Side-chain requirements for a minibinder against a Clostridioides difficile surface protein

A binder at this site has to satisfy two kinds of chemistry at once. The target, a cell wall surface anchor family domain protein from Clostridioides difficile, presents aliphatic side chains close to charged groups, hydroxyls and exposed backbone. Covering the former is generally favorable, whereas covering the latter costs them their water and calls for replacement partners.

Target sequence: MKNLSKKAVILSLSLVVVSPLVHKINAQDIEKNREVRYETRKANNLENMTMEEAFPDENFRKVICDKLSILDDGNPIGISQKAIIESTKGLTLGSKSIKNLSGINYFIGLENFSCRGNNLTSLDLSSNINLKELYCNENQLTSLDLSNNRELTTLHCGENNLTT

Starting design, a 71-residue minibinder: SPKAERMWELENDLSNAKTFRDVAQAFIDSKKASPNSGGYKKEIEDNEAKYVIQVGKIAKITRLIEELEAA

Predicted structure:
Amino acid sequence: MKNLSKKAVILSLSLVVVSPLVHKINAQDIEKNREVRYETRKANNLENMTMEEAFPDENFRKVICDKLSILDDGNPIGISQKAIIESTKGLTLGSKSIKNLSGINYFIGLENFSCRGNNLTSLDLSSNINLKELYCNENQLTSLDLSNNRELTTLHCGENNLTT
Amino acid sequence: SPKAERMWELENDLSNAKTFRDVAQAFIDSKKASPNSGGYKKEIEDNEAKYVIQVGKIAKITRLIEELEAA
């Protein structure tokens, strides 16, 4: 009963919590789809996140705060800080003992990226579609999926656990 | 080579600093043009400080590039 009414309510007021589009729908499928769309939109909204929430790896977060002059003070990321992150074209994270690059997906304008010499076992760059140069050598990567990085012209991926 | 790798890092840092300077300036210009600019005083001041930081970074990185090229 409640699940159907939650699914039906969302259209007109654009409550931050819920997705705005609901028409002629299978109630169970729609609730699942709306929750997925809501979580996807929420996950992509930096302005509602702290630096710790956006960048959970402490070593990665420290480098980002330093390079972008953003304070890690527990306050939500502001509009100007979001603009800085999204407009960053080059990011050099060499030898920072980084294990987890969660948050790299917010660097949607990234063209030149080095994570050389870290402790990465995986690397998800599927959101970094403008990437042209990648240095990910000297990590512990067992696979590397670059199928969304169609502009890539330079790749250094040696000294990993890949089959090369 | 190590020199080429260092140059690549410096050129990326320089490009970022120029972008961040320009983003800060664009934010300032946009909010000062607003009839409601008084409501953004803190954010304008924060971005003015960010602009100054980036100008300083540009100068420093430019000098480092010149030193690396001369070596």

All structures and outcomes here come from computation, and no affinity has been measured. Each step makes one mutation in the reference, meaning the best design so far, and is compared with it.

At the outset, helix 1 of the binder supplies most of the interface. Its W8 lies against the target's strands and hydrogen bonds to target E133, while its E5 and D13 form salt bridges with target R116 and K67. Binder N12 and N16 meet the target around G90, and binder F20 covers a largely nonpolar patch. From helix 2, K50 and K57 hydrogen bond to target S80 and S69, respectively.

Step 1. After I53V, the binder is predicted to bind about as before. I53, in helix 2, has no persistent contact with the target, and the shorter valine only grazes target S69. Binder A26 also comes to rest on target K6, without evident benefit. The starting design remains the reference.

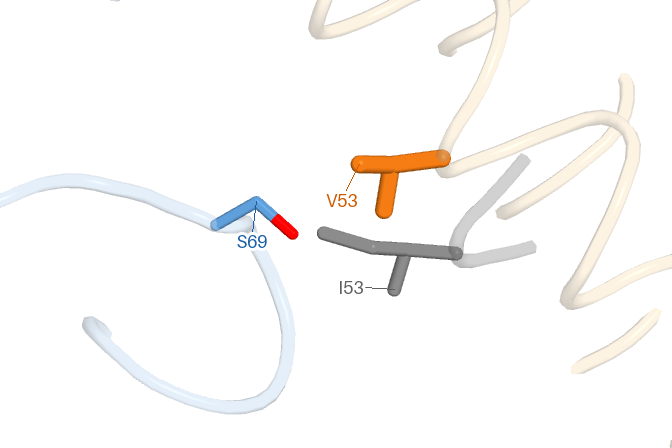
I53V beside target S69, with the old side chain in gray, the new one in orange and target residues in blue. In every panel, a dashed line is a polar contact in that particular model; the text follows the consensus of the predictions, so the two can differ.

Step 2. Predicted binding, given D13E, stays level. The longer acid in helix 1 preserves the salt bridge to target K67 and adds a hydrogen bond to target T92 as the pose shifts. The added bond may only repay the cost of desolvating and ordering a more flexible side chain. D13 is retained.

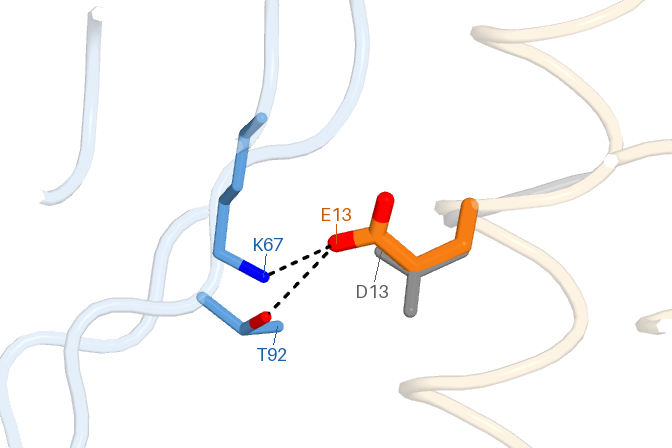
D13E with target K67 and T92, the old binder superimposed on the new pose.

Step 3. N12T is expected to make the binder looser than the reference. N12, in helix 1, lies against target G90 and N112 and hydrogen bonds to the latter. With threonine the complex cannot be placed reliably, so its contacts are unknown. A short, branched side chain plausibly cannot reproduce the amide's bonding geometry, and the mutation is dropped.

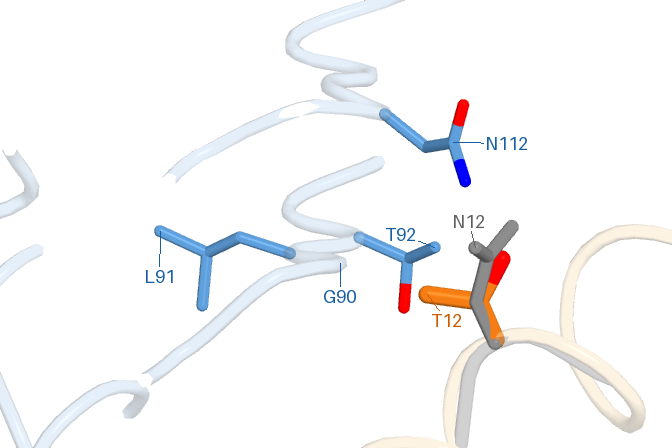
N12T near target G90, L91, T92 and N112, the variant superimposed on the earlier design's pose.

Step 4. The computed verdict on F20S is essentially unchanged binding. The helix 1 phenylalanine rests on target L68, I84 and T88, whereas serine merely brushes L68 and I84. The binder repositions, losing bonds from N16 to the target K89 backbone and from K50 to target S80, but gaining bonds from Q54 to target S69 and from K57 to the target D66 backbone. This rearrangement may offset the lost packing. The reference keeps F20.

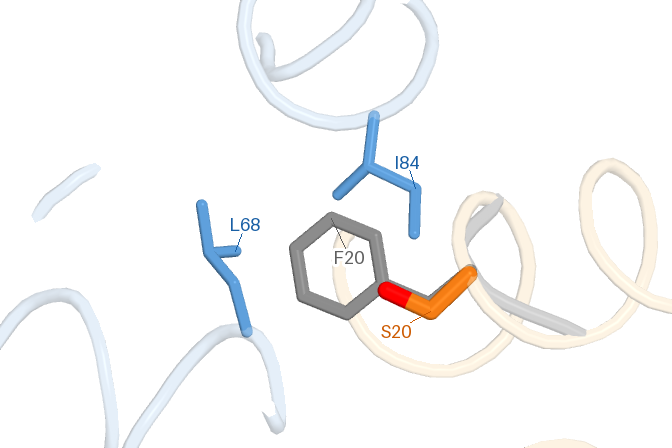
F20S with target L68 and I84, the old binder superimposed on the new pose.

Step 5. With I53Y, the binder is expected to hold about as tightly as before. Tyrosine reaches from helix 2 to hydrogen bond with target S69, a contact isoleucine lacks, and the pose shifts. Since smaller and larger replacements fare alike, position 53 appears peripheral. Isoleucine stays.

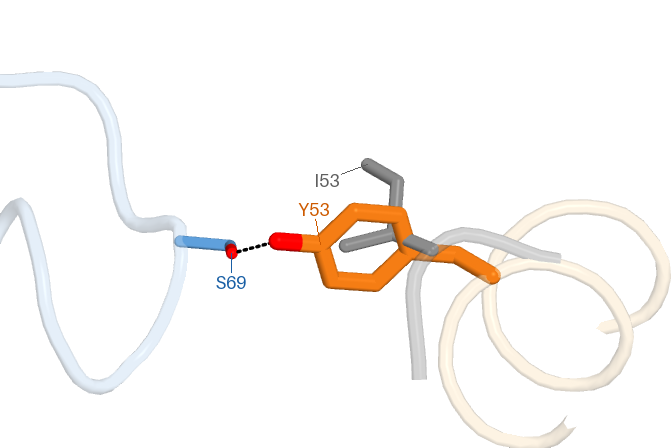
I53Y beside target S69.

Step 6. Modelled binding drops on introducing N12D. Aspartate has nearly the shape of asparagine, but trades its hydrogen bond donor for a negative charge, and no dependable pose emerges. Together with the threonine result, this suggests that the approach to target G90 and N112 favors the neutral amide itself. N12 is kept.

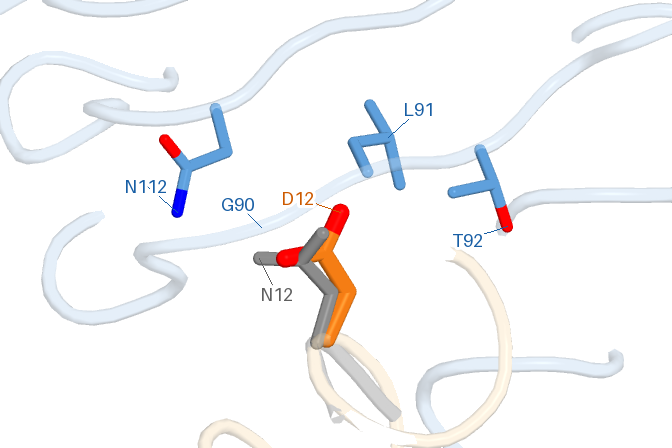
N12D near target G90, L91, T92 and N112, the variant superimposed on the earlier design's pose.

Step 7. K57R leaves the binder neither tighter nor looser in the prediction. The helix 2 lysine hydrogen bonds to target S69, while arginine gives up that bond and only skims target K67. The bond is presumably worth little, as is common where water competes for both partners. The reference is unchanged.

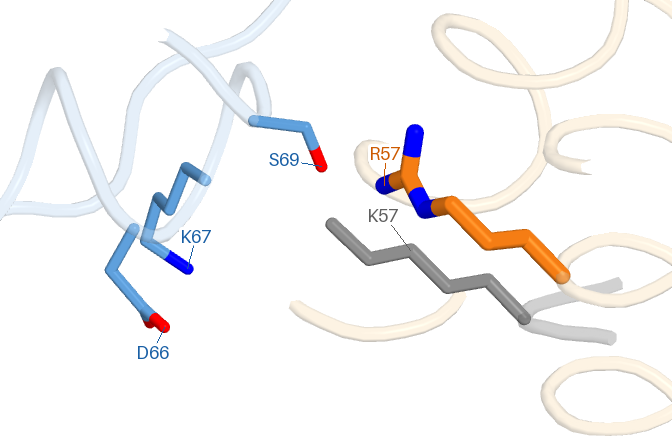
K57R with target D66, K67 and S69.

Step 8. For Q54T, the predicted verdict is much the same binding. Neither residue makes lasting contact with the target from this helix 2 position. In a shifted pose, binder N47 replaces K50 as the partner of target S80, and binder K57 bonds to the target D66 backbone. These polar contacts seem interchangeable, and the mutation is not adopted.

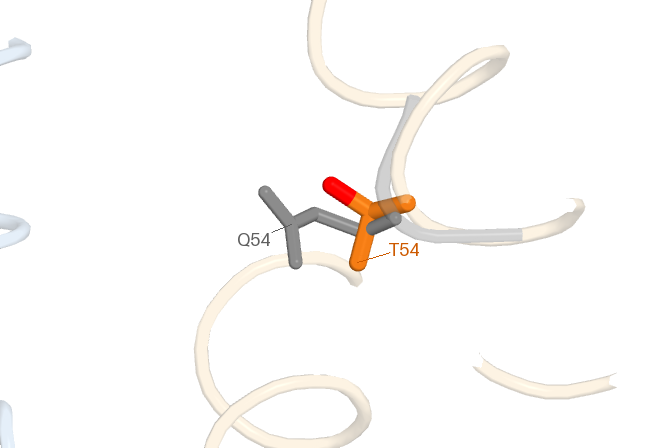
Q54T, the old binder superimposed on the new pose, with no target residue close enough to be drawn.

Step 9. After K31Y, the binder is predicted to bind far more tightly. The lysine in helix 1 has no stable target contact, and tyrosine itself touches target I79 only lightly. The larger change is one helical turn away, where binder F27 now packs against target I79 and A83, while the bond from binder K50 to target S80 disappears. Replacing a charge with a ring probably helps this nonpolar stretch of helix settle onto the target. The K31Y design becomes the reference.

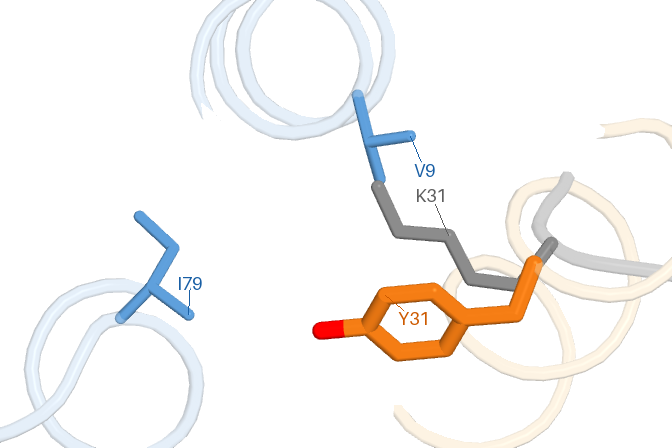
K31Y with target V9 and I79, the old binder superimposed on the new pose.

Step 10. Computed binding holds steady with S30M. In helix 1, serine's marginal contacts with target V9 and L13 give way to an equally marginal one between methionine and target I10, and binder K50 regains its bond to target S80. Added hydrophobicity seems to earn little without close packing. S30 stays.

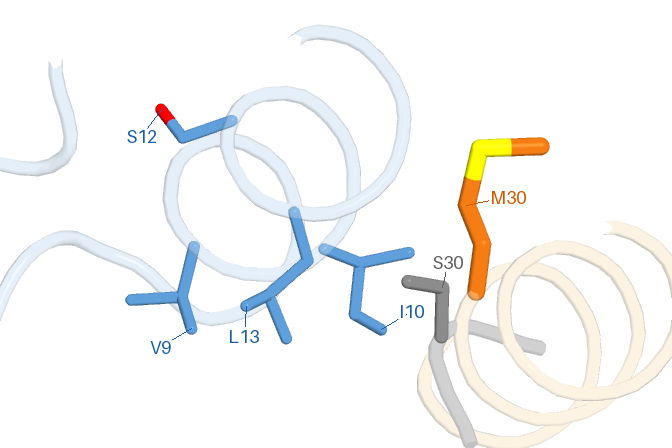
S30M with target V9, I10, S12 and L13.

Step 11. V23F is predicted to make a far looser binder than the reference. The helix 1 valine sits on target I84, and phenylalanine extends that contact to target S87. However, binder F27 loses target I79, and binder N16 loses its bond to the target K89 backbone. The ring is probably too bulky for this space and disturbs the helix on both sides, so it is rejected.

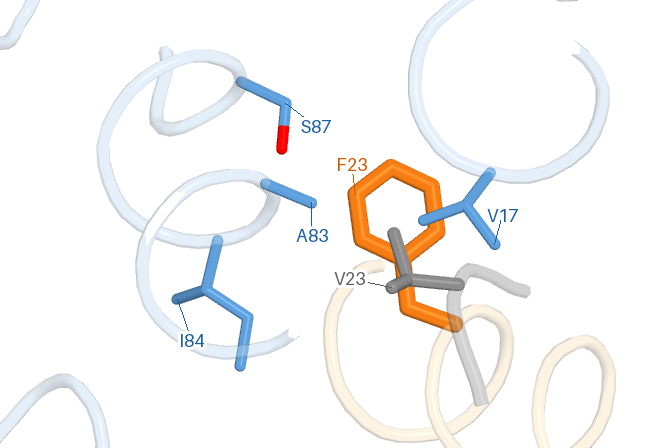
V23F with target V17, A83, I84 and S87.

Step 12. The modelled verdict on N12D, now in the K31Y background, is reduced binding. This time the contacts can be read: aspartate still lies against target G90, but neither packs on nor hydrogen bonds to target N112. This supports the inference that the amide's pairing with N112 matters, and asparagine is retained.

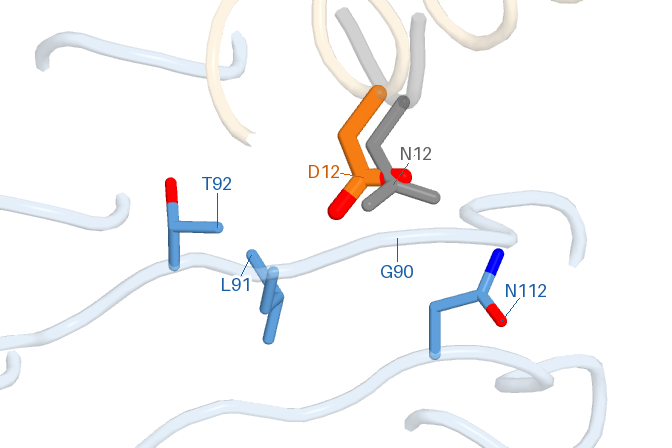
N12D with target G90, L91, T92 and N112.

Step 13. After V23E, the binder is expected to bind far more loosely. Glutamate exchanges valine's packing on target I84 for a hydrogen bond to target S87. The pose shifts, and although binder E5 now lies against target R116, binder F27 parts from target I79, S80 and A83. A carboxylate is probably costly to bury on this largely nonpolar surface. The reference keeps valine.

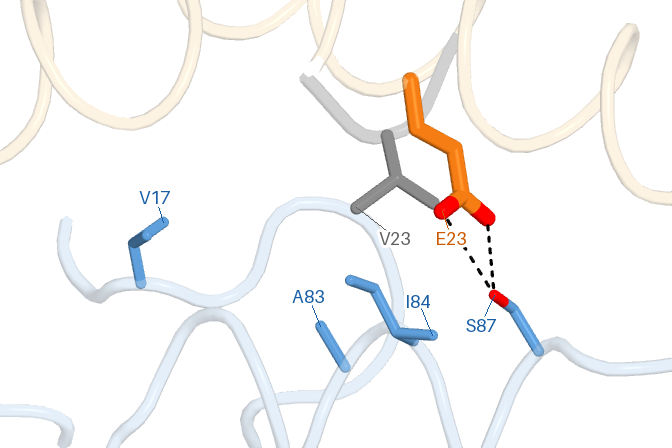
V23E with target V17, A83, I84 and S87.

Step 14. Predicted binding falls sharply with F27N. From helix 1, the phenylalanine spans target L13, I79, S80 and A83, joining separate helical segments of the target. The asparagine variant yields no trustworthy pose. A small polar amide presumably cannot replace that broad nonpolar surface, and F27 stays.

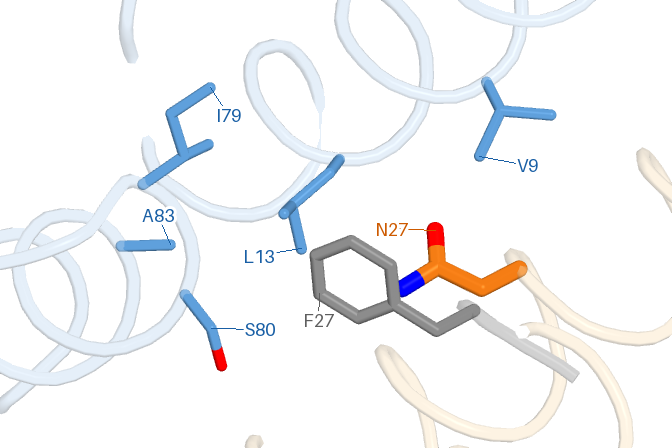
F27N with target V9, L13, I79, S80 and A83.

Step 15. N47L is computed to leave the binder about as tight as the reference. Both side chains only graze target S80 from helix 2, although the pose shifts and binder K50 bonds to the target S69 backbone. Leucine apparently finds no nonpolar surface to cover here, and it is not carried forward.

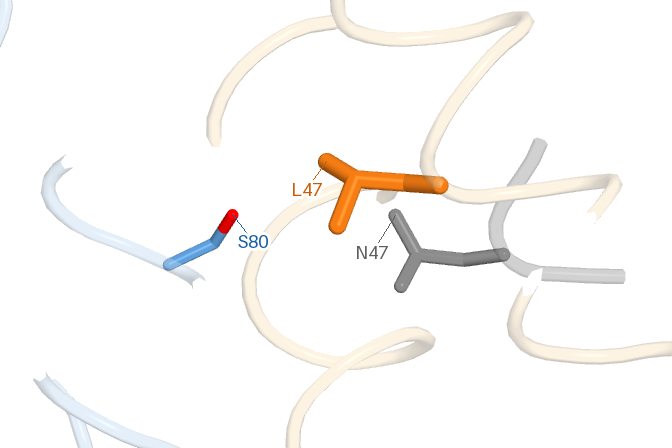
N47L beside target S80.

Step 16. The predicted verdict on V23I is improved binding. Isoleucine keeps valine's contact with target I84 and extends it to target A83. One extra carbon, with the same branching near the backbone, appears to fill the available space without the bulk of phenylalanine or the charge of glutamate. The design carrying K31Y and V23I becomes the reference.

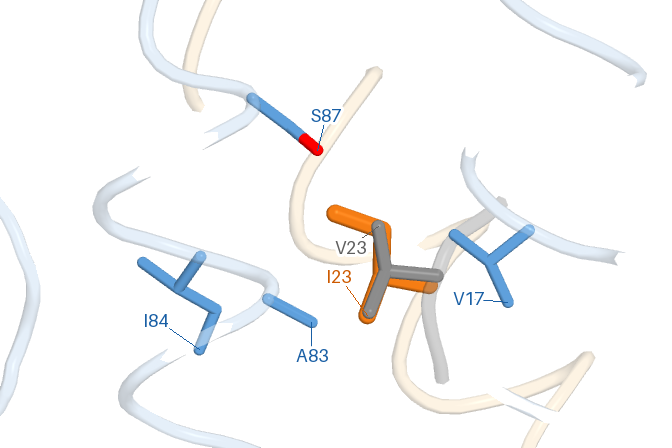
V23I with target V17, A83, I84 and S87.

Step 17. Following F20L, the binder is predicted to bind much more loosely. Leucine still packs on target L68 and I84 but no longer on target T88. That loss alone is an incomplete explanation, because serine also lacks the contact and is tolerated in step 4. The different background, or the rearrangement seen with serine, may account for the contrast. F20 is kept.

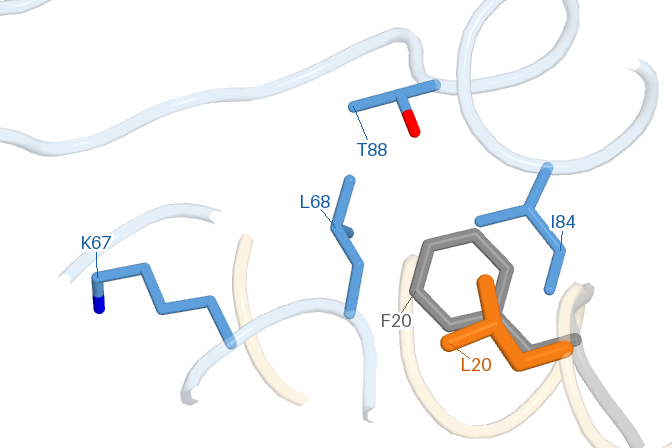
F20L with target K67, L68, I84 and T88.

Step 18. Expected binding declines with F27L. In a shifted pose, leucine retains target L13 and S80 but loses target I79 and A83, the contacts that arrive with K31Y. The penalty is milder than for asparagine in the previous reference, suggesting that hydrophobicity does part of the work and the ring's reach does the rest. Phenylalanine remains.

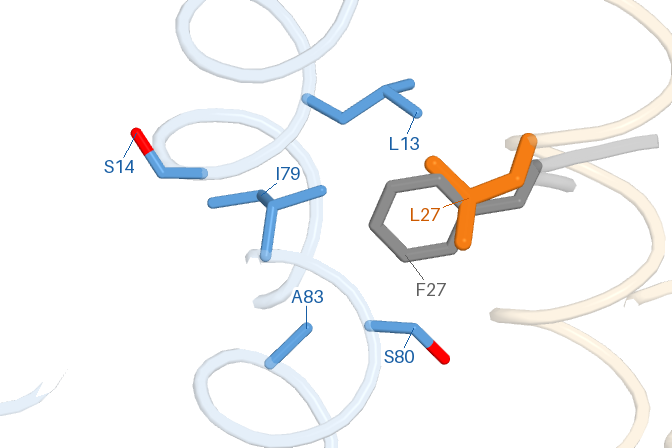
F27L with target L13, S14, I79, S80 and A83.

Step 19. K50M is predicted to make the binder tighter than the reference. The helix 2 lysine has only glancing contact with target S80 and Q81, whereas methionine, as the pose shifts, packs against target S69 and I84. An uncharged, flexible chain plausibly helps enclose I84, which binder F20 and I23 also cover. The mutation is adopted.

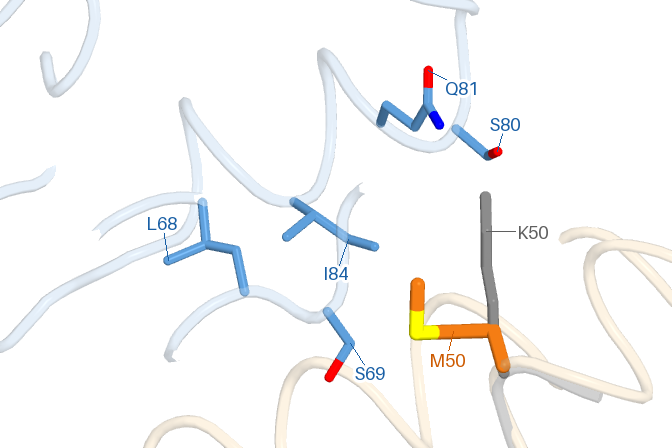
K50M with target L68, S69, S80, Q81 and I84.

The best design overall carries K31Y, V23I and K50M. It is predicted to bind far better than the starting design, and its interface is modelled with confidence.

Final sequence: SPKAERMWELENDLSNAKTFRDIAQAFIDSYKASPNSGGYKKEIEDNEAMYVIQVGKIAKITRLIEELEAA

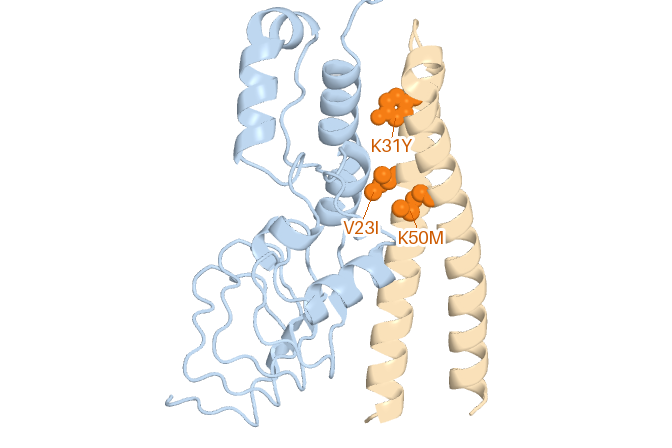
The final complex, with the target in pale blue, the binder in pale orange and the side chains that differ from the start as orange spheres.

The predictions favor a closely fitted nonpolar face along binder helix 1. It has phenylalanine at 20 over target L68, I84 and T88, isoleucine at 23 over target A83 and I84, and phenylalanine at 27 across target L13, I79, S80 and A83. Tyrosine is preferred to lysine at 31, where it finally rests on target I10, and methionine at 50 adds packing on target I84 from helix 2. Among the polar contacts, the clearest preference is for asparagine at 12, paired with target N112. Binder W8 on the target's strands, E5 with target R116, N16 with the target G90 backbone, and Y40 and E43 with target K6 also contribute contacts, but are untested by mutation.

The predictions disfavor a ring or an acid at 23, a smaller side chain at 27, threonine or aspartate at 12, and leucine at 20, although serine is tolerated there in the starting background. The replacements tried at 13, 30, 47, 53, 54 and 57 make little difference. On this surface, modelled binding responds more to well-fitted nonpolar packing than to additional hydrogen bonds.